# Edits to a minibinder against a bacterial DUF1643 protein

The target was a bacterial DUF1643 domain-containing protein, and the sequence used may represent a single domain of it.

Target sequence: MEPWLEADAVMSACGRYRYALRRRWRKGRGDLLVVGLNPSRADARFDDPTLRRCIGFAQRWGFQGLRLANLFAWRARDPAQLLRVHDPIGPDNDHWLQQLADGADLVLAAWGTKGDWLNRAESVRVQLGPWHCLGLSRQGAPLHPLYLPRERQPQLWC

Starting minibinder, 87 residues: MTFEEYLERLRRLRARLRELVKRLNSEEIWKVYLDIVRENAEARKETKRGGMSKKDYKKLIRAMFVILQELLDARERAEEEERRRAQ

This is the structural model for those sequences.
Amino acid sequence: MEPWLEADAVMSACGRYRYALRRRWRKGRGDLLVVGLNPSRADARFDDPTLRRCIGFAQRWGFQGLRLANLFAWRARDPAQLLRVHDPIGPDNDHWLQQLADGADLVLAAWGTKGDWLNRAESVRVQLGPWHCLGLSRQGAPLHPLYLPRERQPQLWC
Amino acid sequence: MTFEEYLERLRRLRARLRELVKRLNSEEIWKVYLDIVRENAEARKETKRGGMSKKDYKKLIRAMFVILQELLDARERAEEEERRRAQ
């Protein structure tokens, strides 16, 4: 893995929320924004498997950087925890979603069917866009990146 | 930029792109695709600044999606042909 030109994350002071995560490398042009469900282990110094797969897509598609945000900023390995938390979205999350989208060349939805919790996916969908995704589930939700072939190309999502 | 200016730019671009993609490889088509996606991001910023109504922005988005879909289709065909030549 080549060294990053940039690697950072934006966390809340309490550490419970991760609003943004960024990686930049030498080759390519522009940034991809991926919006997932909620953050897990990745931070400024650690790349989890989801982050690595998203970097792979961004590099294959010719981008120079990846921006990662989520519908819910609450950090949890088990998404079911989102339903037990008082504020799983996070007070700064809408701000960061907008800032990251404004600087991105392409905005990709990848949050899965759980994105419908608290009507959150629809709220973010109308705030940002236009959207792309890696495909849709039978229920019409944008697919997670982990179980998709590396050659998957982005498609428009109205 | 006004709604009509954006729409006229898209019409001119679509006409040019129909001829141009016949001569482009998949990588070149992708670069054109990203240029158009960036134009759309600028239109969204104008809507937030109050320079364009949400109704007009939605019309622009529908017109832009037609162009973007045609480019994705052309890119897929070009990639498939390139894959065949590499065998």

The site on the target consisted mostly of loops. It offered charged side chains at R29, D102 and D105, polar ones at H132 and Q153, and nonpolar surface at W61, F63, L106, P130, P154, L156 and C158. Nothing was measured: the structures and all effects on binding were computed predictions.

The starting binder faced this site with helices 2 and 3. On helix 2, W30 and L34 lay against target F63, Y33 hydrogen-bonded to target H132, and D35 and R38 formed salt bridges with target R29 and D105, respectively. On helix 3, F65, L68 and L72 gathered around target L156. Each step was compared with the parent sequence, meaning the best design up to that point.

## Step 1: K45R

With K45R in helix 2, the binder scored far above the starting design. The lysine had only grazed target D102, whereas the arginine rested against it and hydrogen-bonded to its backbone. Arginine's broad guanidinium group offers several hydrogen-bond donors, which may have made the backbone easier to engage.

Elsewhere, binder V37 gained contact with target L106 and binder R38 with target R29, while binder W30 lost contact with target F63 and L106. The edit was carried forward.

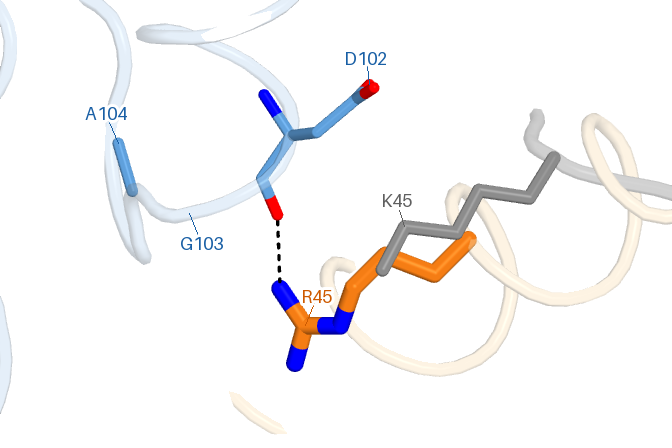
Binder edit K45R, with the old side chain in gray, the new one in orange, and target D102, G103 and A104 in blue. Dashes in these pictures mark polar contacts in a single prediction; the text goes by what most predictions agree on, which may be fewer bonds.

## Step 2: F65N

The helix 3 edit F65N ranked far worse than the parent sequence. The phenylalanine had spanned target P130, L156 and C158, but the smaller, polar asparagine reached only C158. Binder R44 also lost its hydrogen bonds to the backbone of target A101 and A104. Reduced nonpolar contact was a plausible cost in this particular sequence, although the change at R44 may have contributed. The edit was not kept.

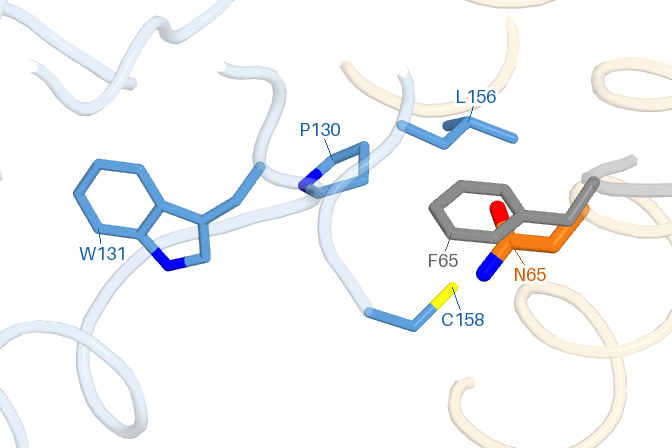
Binder edit F65N beside target P130, W131, L156 and C158.

## Step 3: V37S

V37S, in helix 2, scored far below the parent sequence. The valine had sat against target L106, a strand residue, and the serine variant could not be placed reliably on the target. Serine is smaller and puts a hydroxyl where the leucine had met methyl groups, so the result suggested a need for nonpolar contact here. Valine was retained.

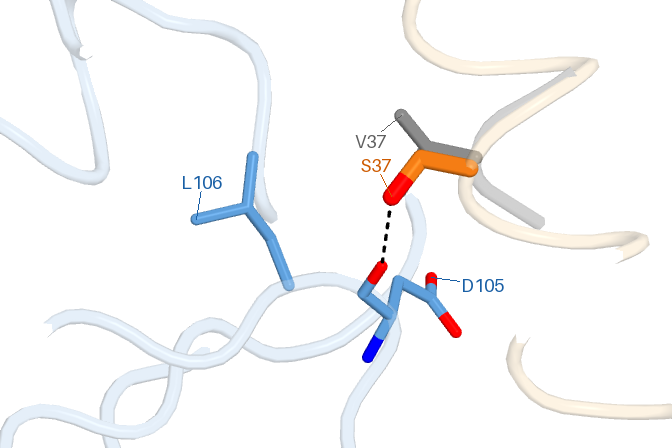
Binder edit V37S with target D105 and L106.

## Step 4: T47A, F65N and L72E

Together, T47A in helix 2 and F65N and L72E in helix 3 ranked better than the parent sequence. Binder position 47 had no consistent contact with the target before or after. N65 touched only target L156, giving up the phenylalanine's contacts with P130 and C158, and E72 lost the leucine's contact with L156.

Helix 2 contacts shifted as well. Binder W30 met target Q153 but lost its hydrogen bond to the backbone of target W61. Binder L34 met target W61, and binder R38 gained a hydrogen bond to that residue's backbone while losing its salt bridge with target D105.

The contacts at the edited positions did not explain the gain, and no single edit could be credited. Since F65N alone had been very costly, its effect apparently depended on the surrounding sequence. All three edits were carried forward.

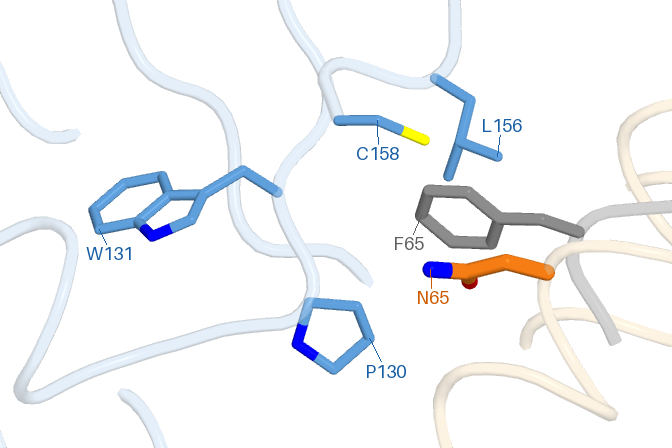
Binder edit F65N, one of this step's three, with target P130, W131, L156 and C158.

## Step 5: R38E

The charge reversal R38E in helix 2 ranked far worse than the parent sequence. The arginine had hydrogen-bonded to the backbone of target R29, W61 and G62 and lain against R29, F63 and D105, despite the like charge of R29. The glutamate variant had no dependable binding mode. Glutamate cannot donate hydrogen bonds to backbone carbonyls and would bring negative charge near target D105, either of which could account for the drop. R38 stayed.

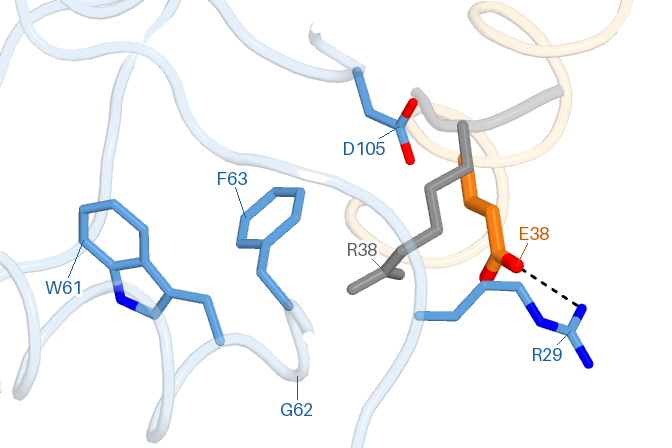
Binder edit R38E among target R29, W61, G62, F63 and D105.

## Step 6: W30Y, R38E and A41H

A variant with W30Y, R38E and A41H, all in helix 2, scored far below the parent sequence. Beforehand, binder W30 had touched target W61, Q153 and P154, R38 had made its backbone hydrogen bonds, and A41 had sat against target D105. Afterward, the binder's position was uncertain. R38E alone had caused a large drop, so the result showed only that tyrosine at 30 and the bulkier histidine at 41 did not rescue it. None of the edits was kept.

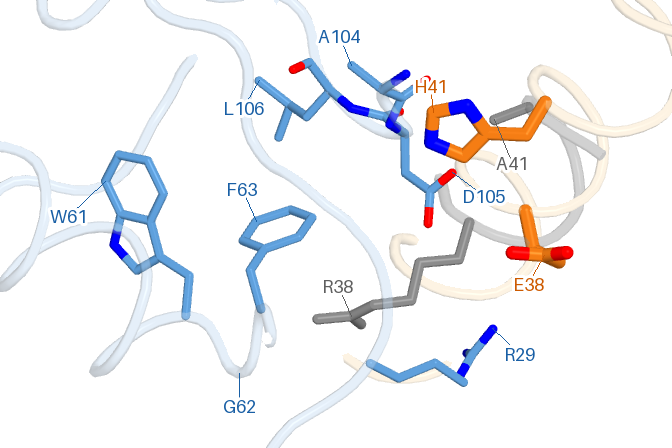
Binder edits R38E and A41H, with the variant laid onto the parent's pose, near target R29, W61, F63, D105 and L106.

## Step 7: N65Y

Returning an aromatic ring to helix 3 through N65Y gave a variant that ranked worse than the parent sequence. The asparagine had touched only target L156, while the tyrosine covered P130, L156 and C158 and hydrogen-bonded to the backbone of W131. Binder Q69 also reached target L156, but binder R38 lost contact with target F63.

The added contacts did not explain the lower rank, though the loss at R38 might indicate a less favorable seating of helix 2. Taken with steps 2 and 4, the result showed no consistent preference for a ring at binder position 65. Asparagine remained.

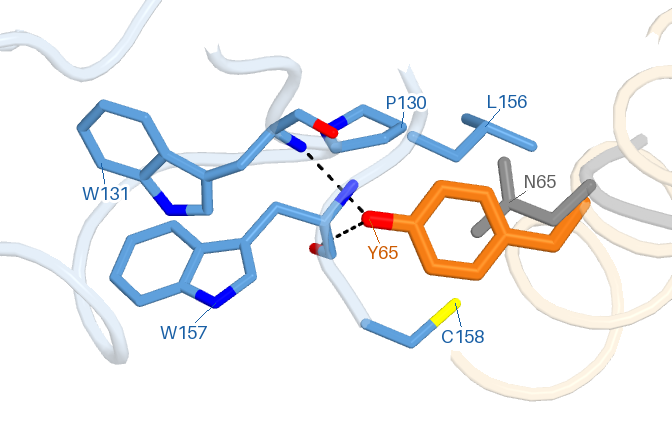
Binder edit N65Y with target P130, W131, L156, W157 and C158.

## Step 8: Y33S, V37N and R75L

Combining Y33S and V37N in helix 2 with R75L in helix 3 left the binder scoring far below the parent sequence. Y33 had rested on target H132 and hydrogen-bonded to it, V37 had touched target L106, and R75 had hydrogen-bonded to target Q153. No reliable complex emerged for the variant.

Each edit had a plausible cost: serine lacks tyrosine's reach, asparagine presents a polar amide to a leucine, and a leucine side chain cannot hydrogen-bond. Their effects could not be separated, and all three were discarded.

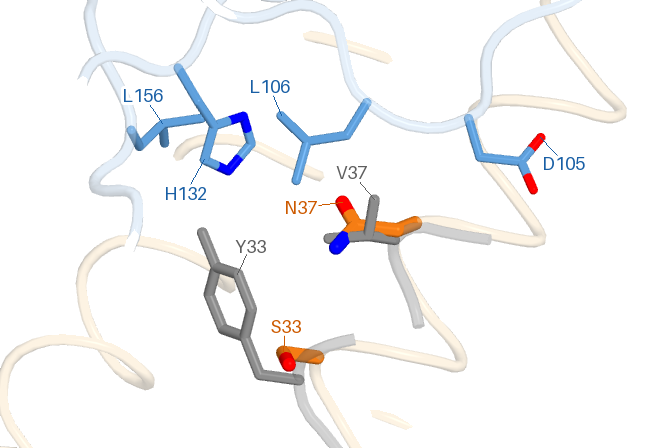
Binder edits V37N and Y33S, with the variant laid onto the parent's pose, beside target D105, L106, H132 and L156.

## Step 9: R45P

R45P, in helix 2, ranked far worse than the parent sequence. By this stage, the arginine hydrogen-bonded to the backbone of target A104 and formed a salt bridge with D105. The proline variant found no convincing placement. Proline's side chain can make neither interaction, and its missing backbone NH tends to disrupt helices, so both lost contacts and distortion may have mattered. Arginine was retained.

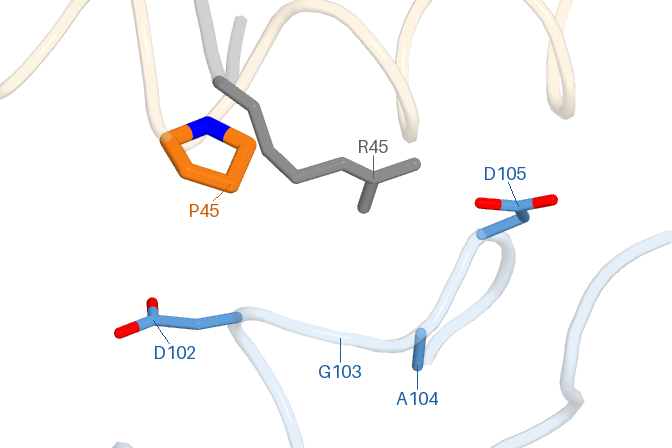
Binder edit R45P, with the variant laid onto the parent's pose, next to target D102, G103, A104 and D105.

## Step 10: I61W

The helix 3 edit I61W scored about level with the parent sequence. The isoleucine had touched target P130, and the larger tryptophan reached L156 as well.

Contacts were also traded around the target's own W61. Binder W30 regained a hydrogen bond to its backbone, binder R38 exchanged such a bond for a salt bridge with target D105, and binder L34 moved from target W61 to F63. Binder position 61 thus appeared to have room for a large nonpolar side chain without benefiting from it. The parent sequence kept isoleucine.

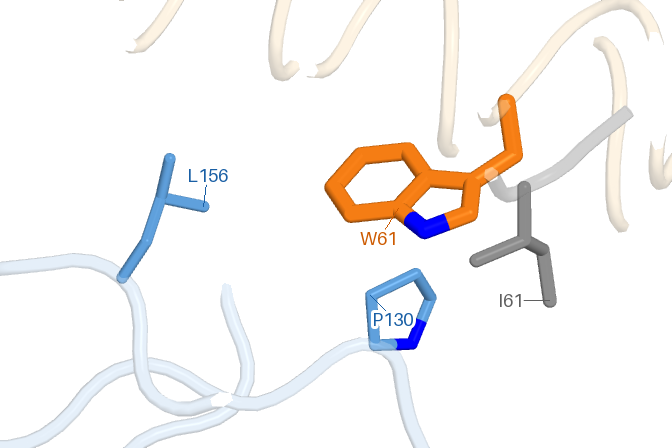
Binder edit I61W with target P130 and L156.

## Step 11: R18K, V37A and R45K

With R18K in helix 1 and V37A and R45K in helix 2, the design ranked far worse than the parent sequence. R18 had made no consistent contact with the target, whereas V37 had met target L106 and R45 had engaged target A104 and D105. The variant's orientation on the target was unresolved.

Alanine offers less nonpolar surface than valine, and R45K kept the charge but reversed the favorable edit of step 1. These two were the likelier causes, although neither was isolated here. The set was dropped.

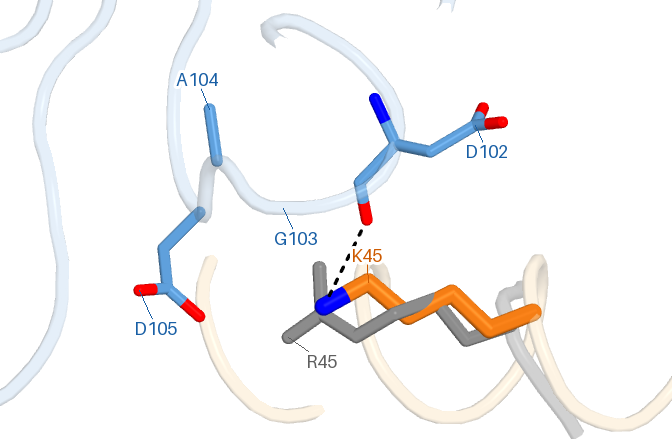
Binder edit R45K near target D102, G103, A104 and D105.

## Step 12: L34F, R38A and R75K

L34F and R38A in helix 2, joined by R75K in helix 3, scored far below the parent sequence. The phenylalanine kept the leucine's contact with target W61 and added F63, L106 and P154. A38, however, lacked the arginine's backbone hydrogen bonds and only brushed target R29 and D105, while K75 lost the hydrogen bond to target Q153. Binder R44 and I61 both lost contact with target P130.

The result was consistent with an important role for R38, but it did not establish what L34F would do alone. The parent sequence was unchanged.

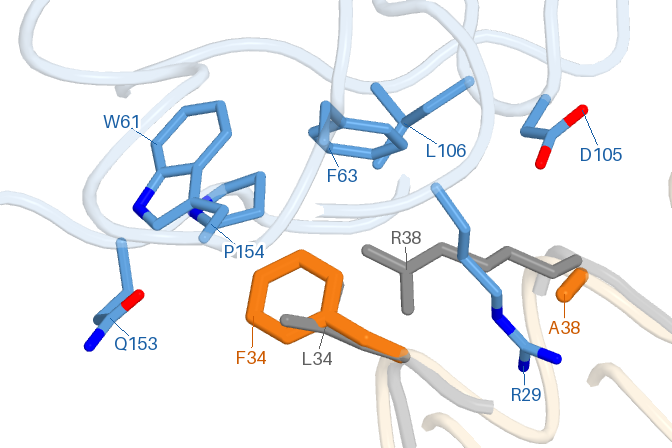
Binder edits R38A and L34F among target R29, W61, F63, D105, L106, Q153 and P154.

## Step 13: L34P

Placing proline within helix 2 through L34P made the binder rank far worse than the parent sequence. The leucine had leaned on target W61, and the variant could not be positioned with confidence. Beyond shrinking a nonpolar side chain, proline may have bent the helix segment that presented binder Y33, V37 and R38. Leucine stayed.

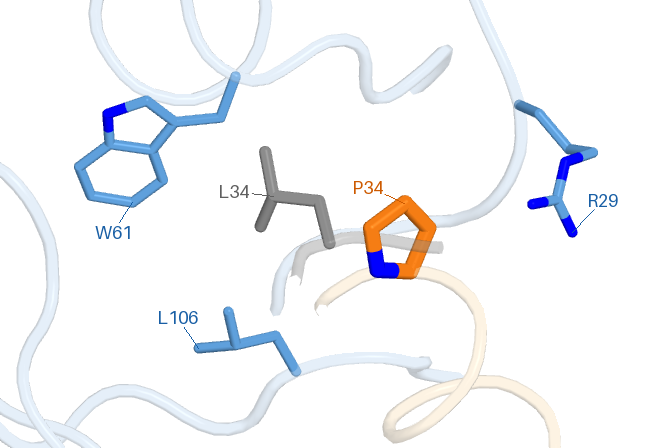
Binder edit L34P, with the variant laid onto the parent's pose, beside target R29, W61 and L106.

## Step 14: R44W

The helix 2 variant R44W scored far below the parent sequence. The arginine had lain against target P130. The tryptophan touched both G129 and P130, but the binder sat differently on the target. The rigid indole may have fitted poorly beside this loop in the original arrangement, where a flexible arginine could adapt. The edit was not kept.

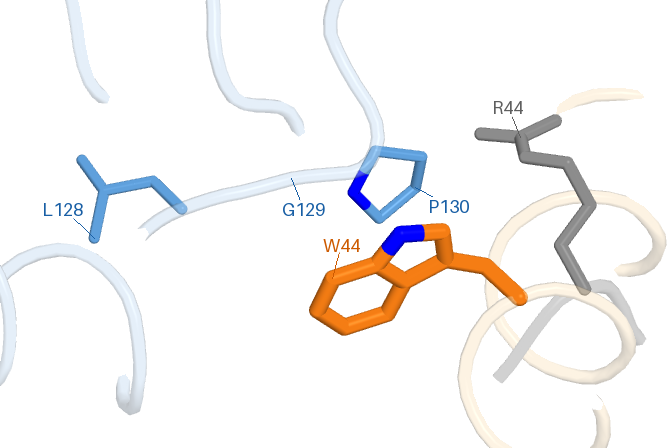
Binder edit R44W, with the old binder laid onto the new pose, near target L128, G129 and P130.

## Step 15: W30A

W30A, in helix 2, ranked better than the parent sequence. The tryptophan had contacted target W61, Q153 and P154, whereas the alanine only skimmed Q153. Binder L34, one helical turn away, gained contact with target F63. Removing the bulky ring may have let the helix settle more favorably, and alanine itself suits helices, but the contacts did not establish a cause. The edit was carried forward.

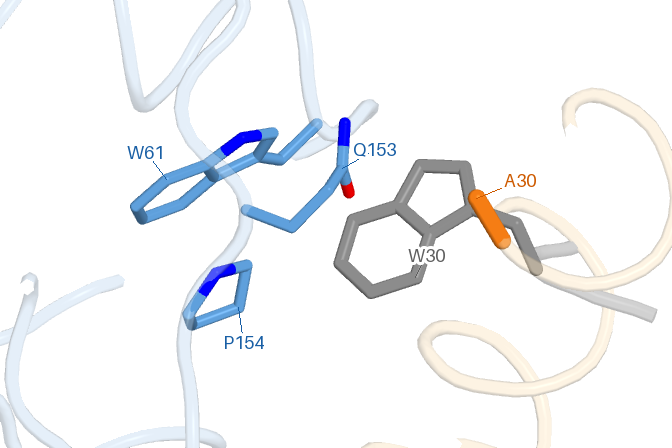
Binder edit W30A with target W61, Q153 and P154.

## The design with W30A, K45R, T47A, F65N and L72E

The best design overall carried these five edits and scored far above the starting design, with a confidently predicted interface.

Final sequence: MTFEEYLERLRRLRARLRELVKRLNSEEIAKVYLDIVRENAEARREAKRGGMSKKDYKKLIRAMNVILQELEDARERAEEEERRRAQ

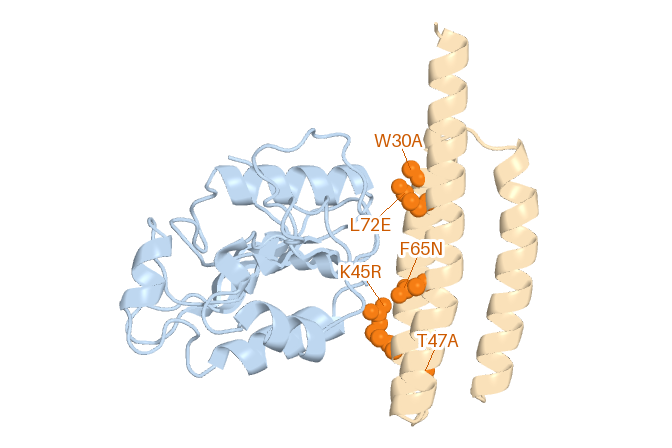
The whole final complex, with the target in pale blue, the binder in pale orange, and the side chains that differ from the start as orange spheres.

## What the predictions favored

Binder helix 2 carried most of the modelled interface. The predictions favored arginine at 38, hydrogen-bonding to the backbone of target W61, and arginine over lysine at 45, engaging target A104 and D105. They also favored valine at 37 against target L106 and leucine at 34 against target W61 and F63. Binder Y33 paired with target H132, and binder A41 lay against target D105, but neither was edited alone. Binder D35, which formed a salt bridge with target R29, was never varied.

On helix 3, I61 met target P130, N65 and L68 met target L156, and R75 met target Q153. Position 61 accepted isoleucine or tryptophan, while asparagine at 65 was favored only in the company of T47A and L72E.

The predictions argued against glutamate at binder position 38, a small polar residue at 37, proline at 34 or 45, and tryptophan at 44. They also gave no support to adding bulk simply to touch more of the target: alanine ranked better than tryptophan at 30, and asparagine better than tyrosine at 65.